Biochemist: The target is a STAS/SEC14 domain-containing protein from Nonlabens, possibly just one domain of it, and the binder is an antibody Fv.

Target: MIKLIAVENPEILAFKVIQELEKDDVDWLIERIAKREKRQDESVLLYVEFEDFGELTITRIWDHFKMLLNHIMELLATVKKIAVVTSNISLREKLSMEFKIVPKIAFNSFDLHEKDVAADWLVKEK

Starting Fv: VH: EVQLVESGGGLVQPGGSLRLSCAASGFFFDVYPAHWVRQSPGKGLEWVARISFSSGDTRYADSVKGRFTISADTSKNTAYLQMNSLRAEDTAIYYCSRDSVLLIHYLVYWGQGTLVTVSS VL: DIQMTQSPILLSASVGDRVTITCRASQDIDDKLAWYQQRTNGSPRLLIYSASYLISGVPSRFSGSRSGTDFTLTISSLQPEDIADYYCQQIYSDPFTFGAGTKVEIK

Folding the sequences together gives this model.
Amino acid sequence: MIKLIAVENPEILAFKVIQELEKDDVDWLIERIAKREKRQDESVLLYVEFEDFGELTITRIWDHFKMLLNHIMELLATVKKIAVVTSNISLREKLSMEFKIVPKIAFNSFDLHEKDVAADWLVKEK
Amino acid sequence: EVQLVESGGGLVQPGGSLRLSCAASGFFFDVYPAHWVRQSPGKGLEWVARISFSSGDTRYADSVKGRFTISADTSKNTAYLQMNSLRAEDTAIYYCSRDSVLLIHYLVYWGQGTLVTVSS
Amino acid sequence: DIQMTQSPILLSASVGDRVTITCRASQDIDDKLAWYQQRTNGSPRLLIYSASYLISGVPSRFSGSRSGTDFTLTISSLQPEDIADYYCQQIYSDPFTFGAGTKVEIK
């Protein structure tokens, strides 16, 4: 289940993943991002927050979250930056490793107490 | 750091069988997707097979269909290529390769290769 | 199967030269094309994905472009360490076929 987060900066699309992430959630997110991309010629900045999950749940979330990321890489050309906020170290390390090889998208991850730092980072030009 | 290490290559007679292994090390949630690519001396690269983690789907080049089987053991972080009914034209260096989540089907990670020689 | 016609097979050039390698797909593959480098006794290394995007750590003298089904890898100023075999690969549909390769050498 996913929930939109209200953010004052109109360039930021913000989401929170709650309980689990299923295929229908991913499809809904893709459609939401695609709608925003069509309305703007400018870059899209993604903020994704994860609830504190156990390892079994994080493995299932990863399976569907990678579908979203792949779709962004293939079809949603205007996503320029992604910030992930999570307490899960395994997820942060996995994402960091994946984005290390792809300079097309700027990526960073943050702990749950660093939400303001994540938002500030997203709006920096670099 | 991601590392891929192939093993199981060697000399085998035509009609024989061989099982290649590709052990992955580094931090991954999954072993998949994994590919086998071969390269014969004086020839170019040839994609052989892949296995997808999410569905377990396998795909093969026509030249190996029915003779080769790709599989994986997620508990050992290892992919396998079972090669049966081997022919002289299967002689090659066999690489395992892995794509990444962001670059699906692009061969991002490569092992060092293992030599398979099919000869009388 | 999608055929990838790569040319030239052999390219001899001097250090500092602009080098161009082409790859033509037998059908539309969108931008689903990769370029690999393989040095002597080495494994292939992914250089470019989606026809034109460099993998991190690849020198900026490398570039890729697409015009329809024609794809180009360019080295703007050839260096000694660029001596290698170069391969294109389509990843549009199974089987993910490679071009025949281009050997790049110094005159």
């Amino acid at each position: 289940m996913i929930k939109l987060i209200a953010v004052e900066n109109p360039e930021i699309l913000a989401f929170k993943v709650i309980q689990e992430l299923e295929k229908d959630d991913v499809d809904w997110l893709i459609e939401r991002i695609a709608k925003r991309e069509k309305r703007q010629d400018e870059s899209v900045l993604l903020y994704v927050e994860f609830e504190d999950f156990g390892e079994l749940t994080i493995t299932r979330i990863w399976d569907h979250f990678k579908m979203l990321l792949n779709h962004i890489m293939e079809l949603l050309a205007t996503v320029k930056k992604i910030a992930v906020v999570t307490s899960n170290i395994s997820l942060r390390e996995k994402l960091s490793m994946e984005f290390k090889i792809v300079p097309k998208i700027a990526f960073n991850s943050f702990d749950l107490h660093e939400k303001d730092v994540a938002a500030d980072w997203l709006v920096k030009e670099k | 750091e991601v590392q891929l290490v192939e093993s199981g290559g060697g000399l085998v007679q035509p009609g024989g069988s061989l099982r290649l292994s590709c052990a992955a090390s580094g931090f991954f949630f999954d072993v998949y997707p994994a590919h086998w690519v071969r390269q014969s001396p004086g020839k170019g690269l040839e994609w052989v097979a892949r296995i997808s983690f999410s569905s377990g789907d396998t795909r093969y080049a026509d030249s190996v269909k029915g003779r080769f089987t790709i599989s994986a053991d997620t508990s050992k972080n290892t992919a396998y290529l079972q090669m049966n009914s081997l022919r002289a034209e299967d002689t090659a260096i066999y690489y395992c390769s892995r794509d990444s989540v962001l670059l699906i089907h692009y061969l991002v990670y490569w092992g060092q290769g293992t030599l398979v020689t099919v000869s009388s | 199967d999608i055929q990838m016609t790569q040319s030239p097979i052999l390219l001899s050039a001097s250090v500092g030269d602009r080098v161009t390698i082409t790859c033509r797909a037998s059908q539309d593959i969108d931008d689903k094309l990769a370029w690999y480098q393989q040095r002597t006794n080495g494994s292939p290394r992914l250089l470019i994905y989606s026809a034109s995007y460099l993998i991190s750590g690849v020198p900026s003298r490398f570039s890729g472009s697409r015009s329809g089904t024609d794809f180009t890898l360019t080295i703007s100023s050839l260096q000694p360490e660029d001596i290698a075999d170069y391969y294109c690969q389509q990843i549009y549909s199974d089987p993910f076929t490679f071009g025949a390769g281009t050997k790049v050498e110094i005159k």

Where is the site?

Structural biologist: On a mostly helical surface, around target residues 62–76 and 91–104. Every structure and binding effect here is a prediction from modelled interfaces, not a measurement. Numbering is sequential along each chain, and binder residues are marked heavy or light.

Biochemist: Does the variant with heavy L102A, heavy Y109F and light Y53K improve on the start?

Structural biologist: No, it is a large predicted regression. Heavy L102, in CDR-H3, rests against target L69, M73, E98, F99 and V102, and alanine probably leaves that largely hydrophobic patch unfilled. Light K53 would also put a positive charge where tyrosine meets target K104. The variant has no reliable placement, so these are inferences.

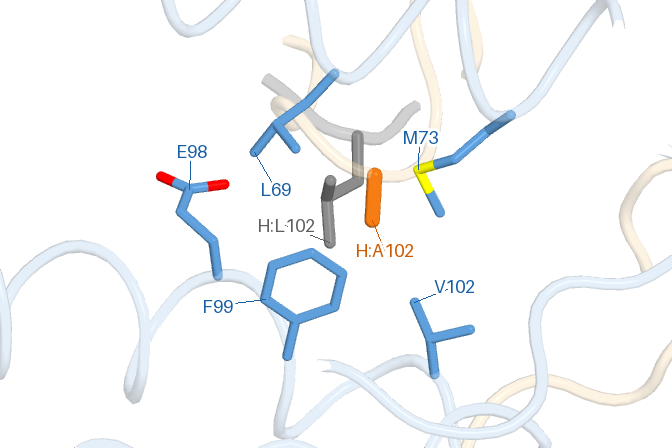
Heavy L102A beside target L69, M73, E98, F99 and V102, with the old side chain gray, the new one orange and target residues blue. The close-ups each come from a single predicted structure, whose polar contacts are dashed; the text follows the consensus of the predictions, so the two can differ.

Biochemist: True or false: heavy S100D with heavy L103H would outperform the incumbent, our best design so far.

Structural biologist: False, it is predicted to underperform badly, and its position is uncertain. Heavy S100 hydrogen-bonds to target E98, which an aspartate would likely repel. Histidine also makes heavy 103 more polar where leucine touches target V102.

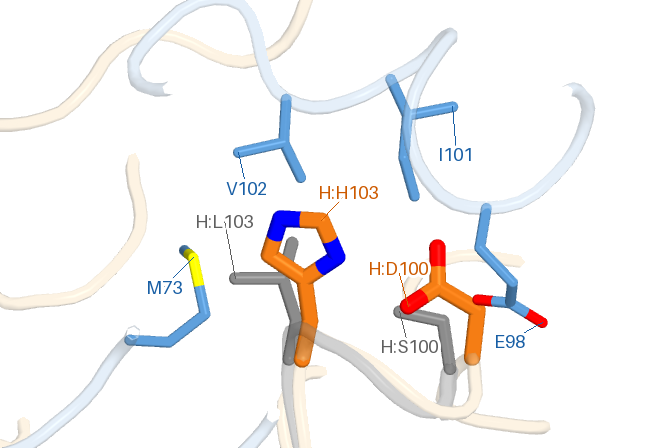
Heavy S100D and L103H laid onto the earlier pose, near target M73, E98, I101 and V102.

Biochemist: Do heavy L102F and light L54Y improve affinity?

Structural biologist: No, predicted affinity drops sharply, with no dependable docking. Light L54 only grazes target P103, so I suspect heavy 102, where a rigid ring may not fit the space leucine fills. Neither substitution appears alone, though.

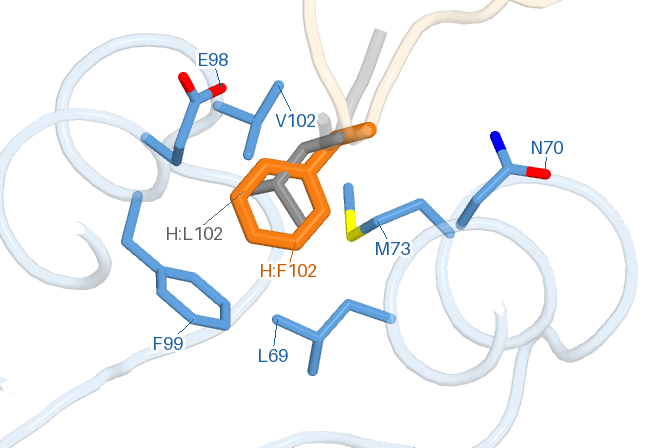
Heavy L102F among target L69, M73, E98, F99 and V102.

Biochemist: Would it bind better or worse after heavy F28D, heavy I104Q and light K32Y?

Structural biologist: Much worse, by prediction, and the new contacts are unclear. Tyrosine cannot keep light K32's salt bridge to target E74. The other substitutions put polar groups where heavy I104 leans on target N70 and heavy F28 brushes target K94. Any could contribute.

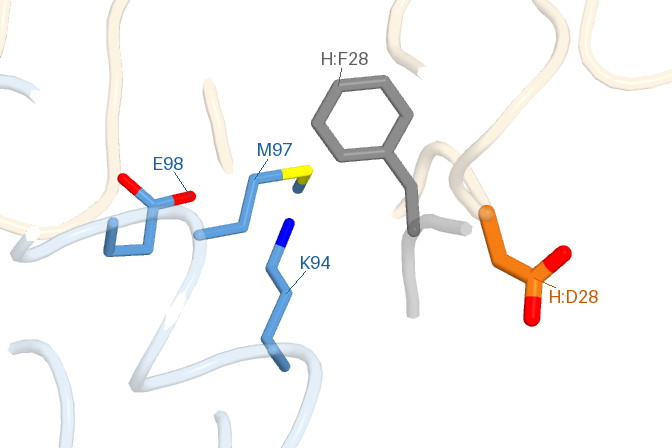
Heavy F28D laid onto the earlier pose, near target K94, M97 and E98.

Biochemist: What is the net effect of heavy S100E with light Y53A?

Structural biologist: A large predicted loss, without a settled pose. Again an acid replaces the serine bonded to target E98, which suggests repulsion. Alanine also removes the ring lying against target K104.

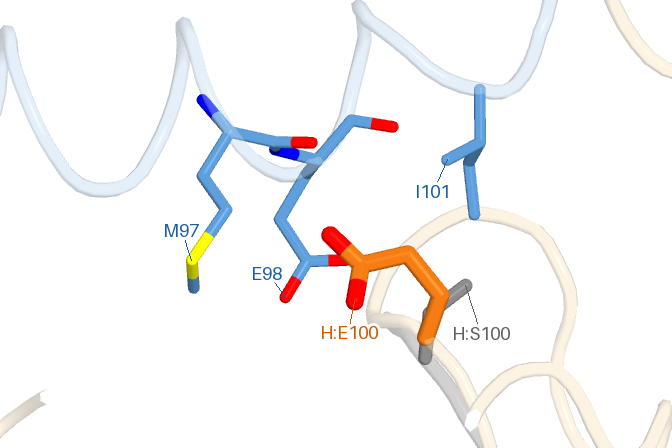
Heavy S100E laid onto the earlier pose, near target M97, E98 and I101.

Biochemist: How would binding shift with heavy V31D and light Y53S?

Structural biologist: It would probably strengthen, making this the incumbent. Heavy V31, in CDR-H1, has no consistent contact, whereas aspartate hydrogen-bonds to target W62 and forms a salt bridge with target K66. That plausibly outweighs the nearby negative charge of target D63. Light S53 hardly reaches target K104, and heavy V101 loses target L69.

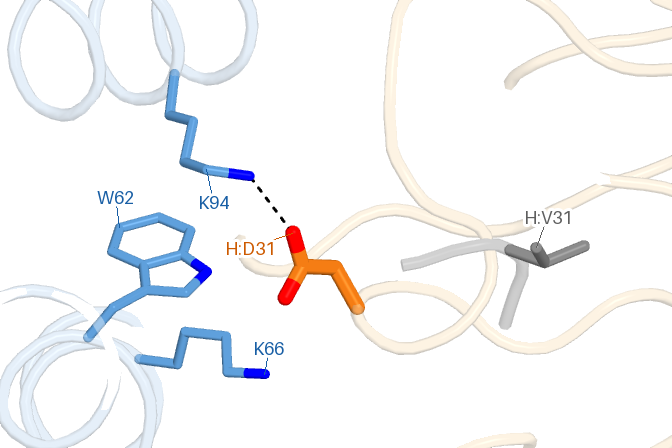
Heavy V31D near target W62, K66 and K94, with the old binder laid onto the new pose.

Biochemist: Are heavy I104P and heavy L107F an improvement?

Structural biologist: Yes, a predicted improvement, and both carry forward. The contacts don't explain it: proline touches target N70 less than isoleucine does, and heavy 107 has no steady hold on the target with either residue. Proline restricts the backbone, so it may brace CDR-H3.

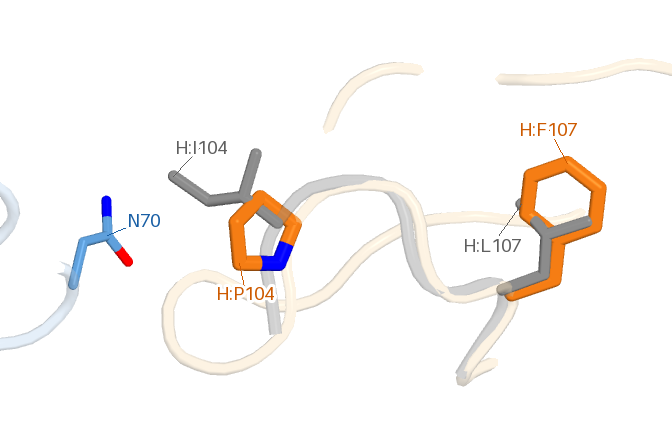
Heavy I104P and L107F, with target N70.

Biochemist: True or false: heavy P104F with light Y49I would beat the incumbent.

Structural biologist: False, it is expected to fall far short and has no trustworthy placement. Light Y49, a framework residue, lies against target M73, and isoleucine may lack the ring's reach. Phenylalanine at heavy 104 would also give up any bracing from proline.

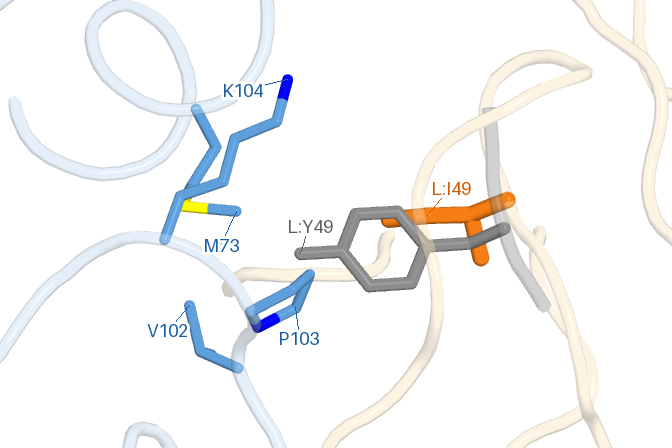
Light Y49I near target M73, V102, P103 and K104.

Biochemist: Does affinity improve with heavy F28I, heavy Y109R and light Y49W?

Structural biologist: No, modelled affinity drops steeply despite new contacts. Heavy R109 forms a salt bridge with target E98, light W49 covers target L76 as well as M73, and light S56 reaches target P103. But heavy 28 loses target K94, and heavy L102 loses target V102. The bulkier indole may disturb that packing, though the contacts hardly account for so large a fall.

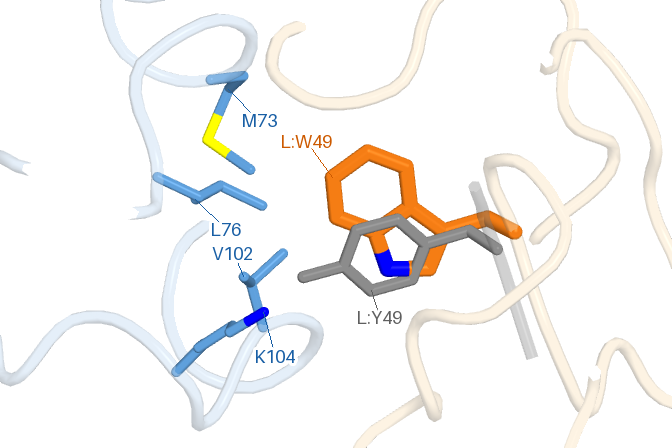
Light Y49W beside target M73, L76, V102 and K104.

Biochemist: Better or worse after heavy V101Y and heavy P104F?

Structural biologist: Far worse, the prediction says. Heavy V101 nestles against target W62 and E98. Tyrosine keeps the backbone hydrogen bond to E98 and adds one to target N70, but trades that packing for target K66. Heavy F104 presses on target N70, and heavy L103 gains target I101. The rings may distort the loop, and both variants replacing this proline fare poorly.

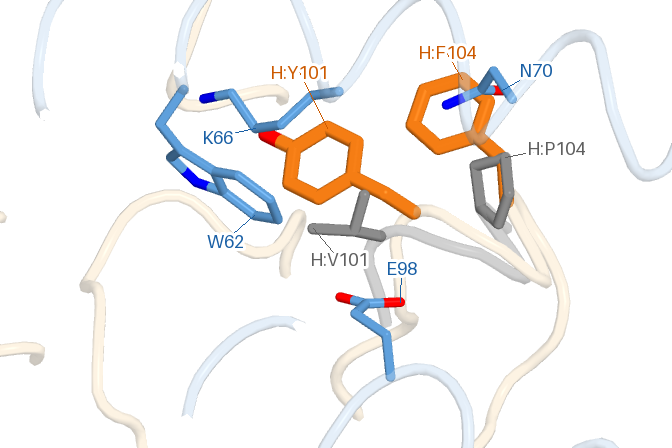
Heavy V101Y and P104F with target W62, K66, N70 and E98.

Biochemist: What is the net effect of heavy S100T, light D31N and light S53Y?

Structural biologist: A predicted net gain, so this becomes the incumbent. Heavy S100 by now only skims target E98 and I101; threonine, uncharged and a methyl larger, settles against I101. The restored light Y53 meets target L76 and K104. Light N31 just reaches target E74, without aspartate's like charge. Light Y49 also gains target L76, light S56 gains target P103, and heavy V101's backbone bonds to target N70. No substitution can claim the credit alone.

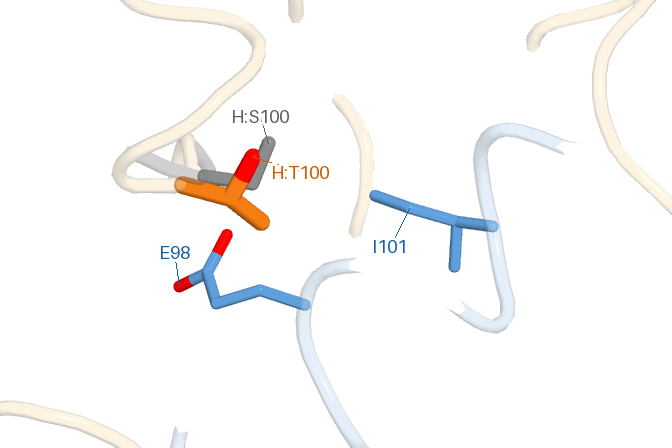
Heavy S100T beside target E98 and I101.

Biochemist: How would binding shift with heavy D31V, heavy V101A and light I55L?

Structural biologist: It would likely weaken, so the incumbent stays. Heavy V31 touches target W62 and K94 and makes a backbone hydrogen bond to target K66, but the salt bridge is gone. Heavy A101 loses packing on target E98 and the bond to target N70. Light 55 grazes target I101 and P103 either way, so the heavy substitutions seem the likelier cause.

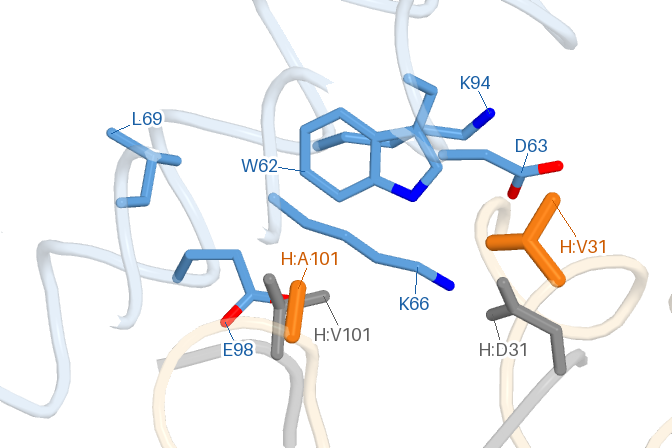
Heavy D31V and V101A near target W62, D63, K66, K94 and E98.

Biochemist: Is the variant with heavy L102P, light N31W and light Y53L an improvement?

Structural biologist: No, a large modelled regression. Heavy P102 keeps target E98, F99 and V102 but loses L69 and M73. Lacking an amide hydrogen, it also gives up the backbone bond to E98. Light L53 loses target L76, light Y49 loses target M73, and light W31 finds no lasting partner. New polar contacts, including heavy R98 with target E98, apparently don't compensate.

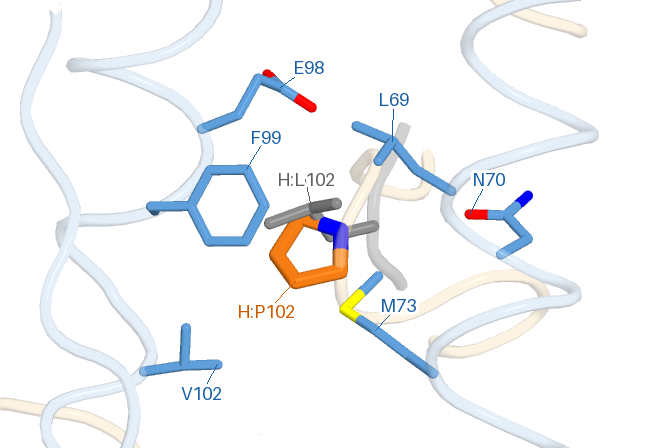
Heavy L102P among target L69, M73, E98, F99 and V102.

Biochemist: True or false: heavy F27E, heavy P33I and light L54I would outperform the incumbent.

Structural biologist: True, by prediction, and all are kept. The substituted positions don't explain it. Heavy 27 swaps packing on target M97 for a like charge near target E93, heavy 33 makes no regular contact, and light 54 still brushes target P103. However, heavy F29 gains target L91, L95 and E98. Removing the proline may let CDR-H1 reseat, offsetting CDR-H3's lost contacts with target N70, I101 and V102.

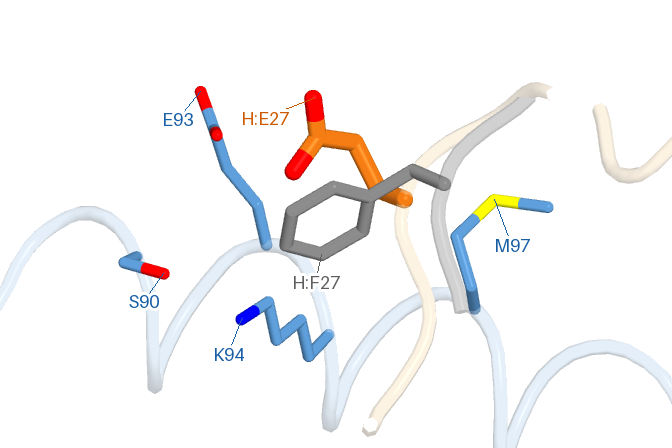
Heavy F27E near target S90, E93, K94 and M97.

Biochemist: Which design is best overall?

Structural biologist: That last variant, predicted to bind far better than the start, with a confidently modelled interface. It carries heavy F27E, V31D, P33I, S100T, I104P and L107F, plus light D31N and L54I.

Final Fv: VH: EVQLVESGGGLVQPGGSLRLSCAASGEFFDDYIAHWVRQSPGKGLEWVARISFSSGDTRYADSVKGRFTISADTSKNTAYLQMNSLRAEDTAIYYCSRDTVLLPHYFVYWGQGTLVTVSS VL: DIQMTQSPILLSASVGDRVTITCRASQDIDNKLAWYQQRTNGSPRLLIYSASYIISGVPSRFSGSRSGTDFTLTISSLQPEDIADYYCQQIYSDPFTFGAGTKVEIK

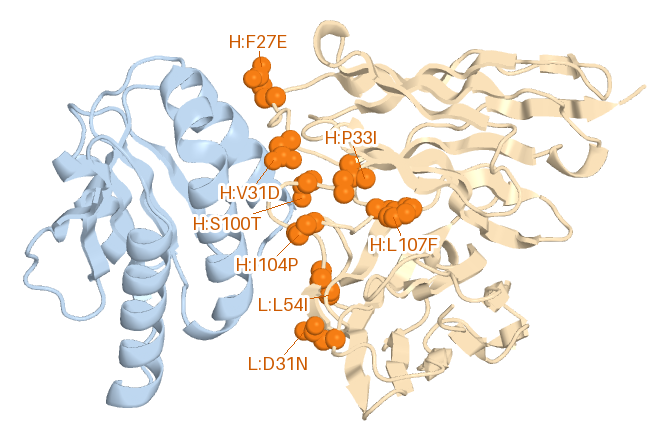
The final complex, with the target pale blue, the binder pale orange and side chains differing from the start as orange spheres.

Biochemist: What does this target want from a binder?

Structural biologist: The predictions favor leucine at heavy 102, against target L69, M73 and F99, and valine at heavy 101, against target W62, both with backbone bonds to target E98. They favor an aromatic at heavy 29 by target W62, L91 and L95, and aspartate at heavy 31 for target K66. Heavy 100 suits a small, uncharged residue and heavy 104 a proline. Light Y49 covers target M73 and L76, while light S56 hydrogen-bonds to the backbone of target K100 and I101. Tyrosine suits light 53, though serine is tolerated.

They argue against acids at heavy 100, resizing heavy 101, heavy 102 or light 49, and phenylalanine at heavy 104. Since the substitutions always come in groups, each of these preferences remains an inference.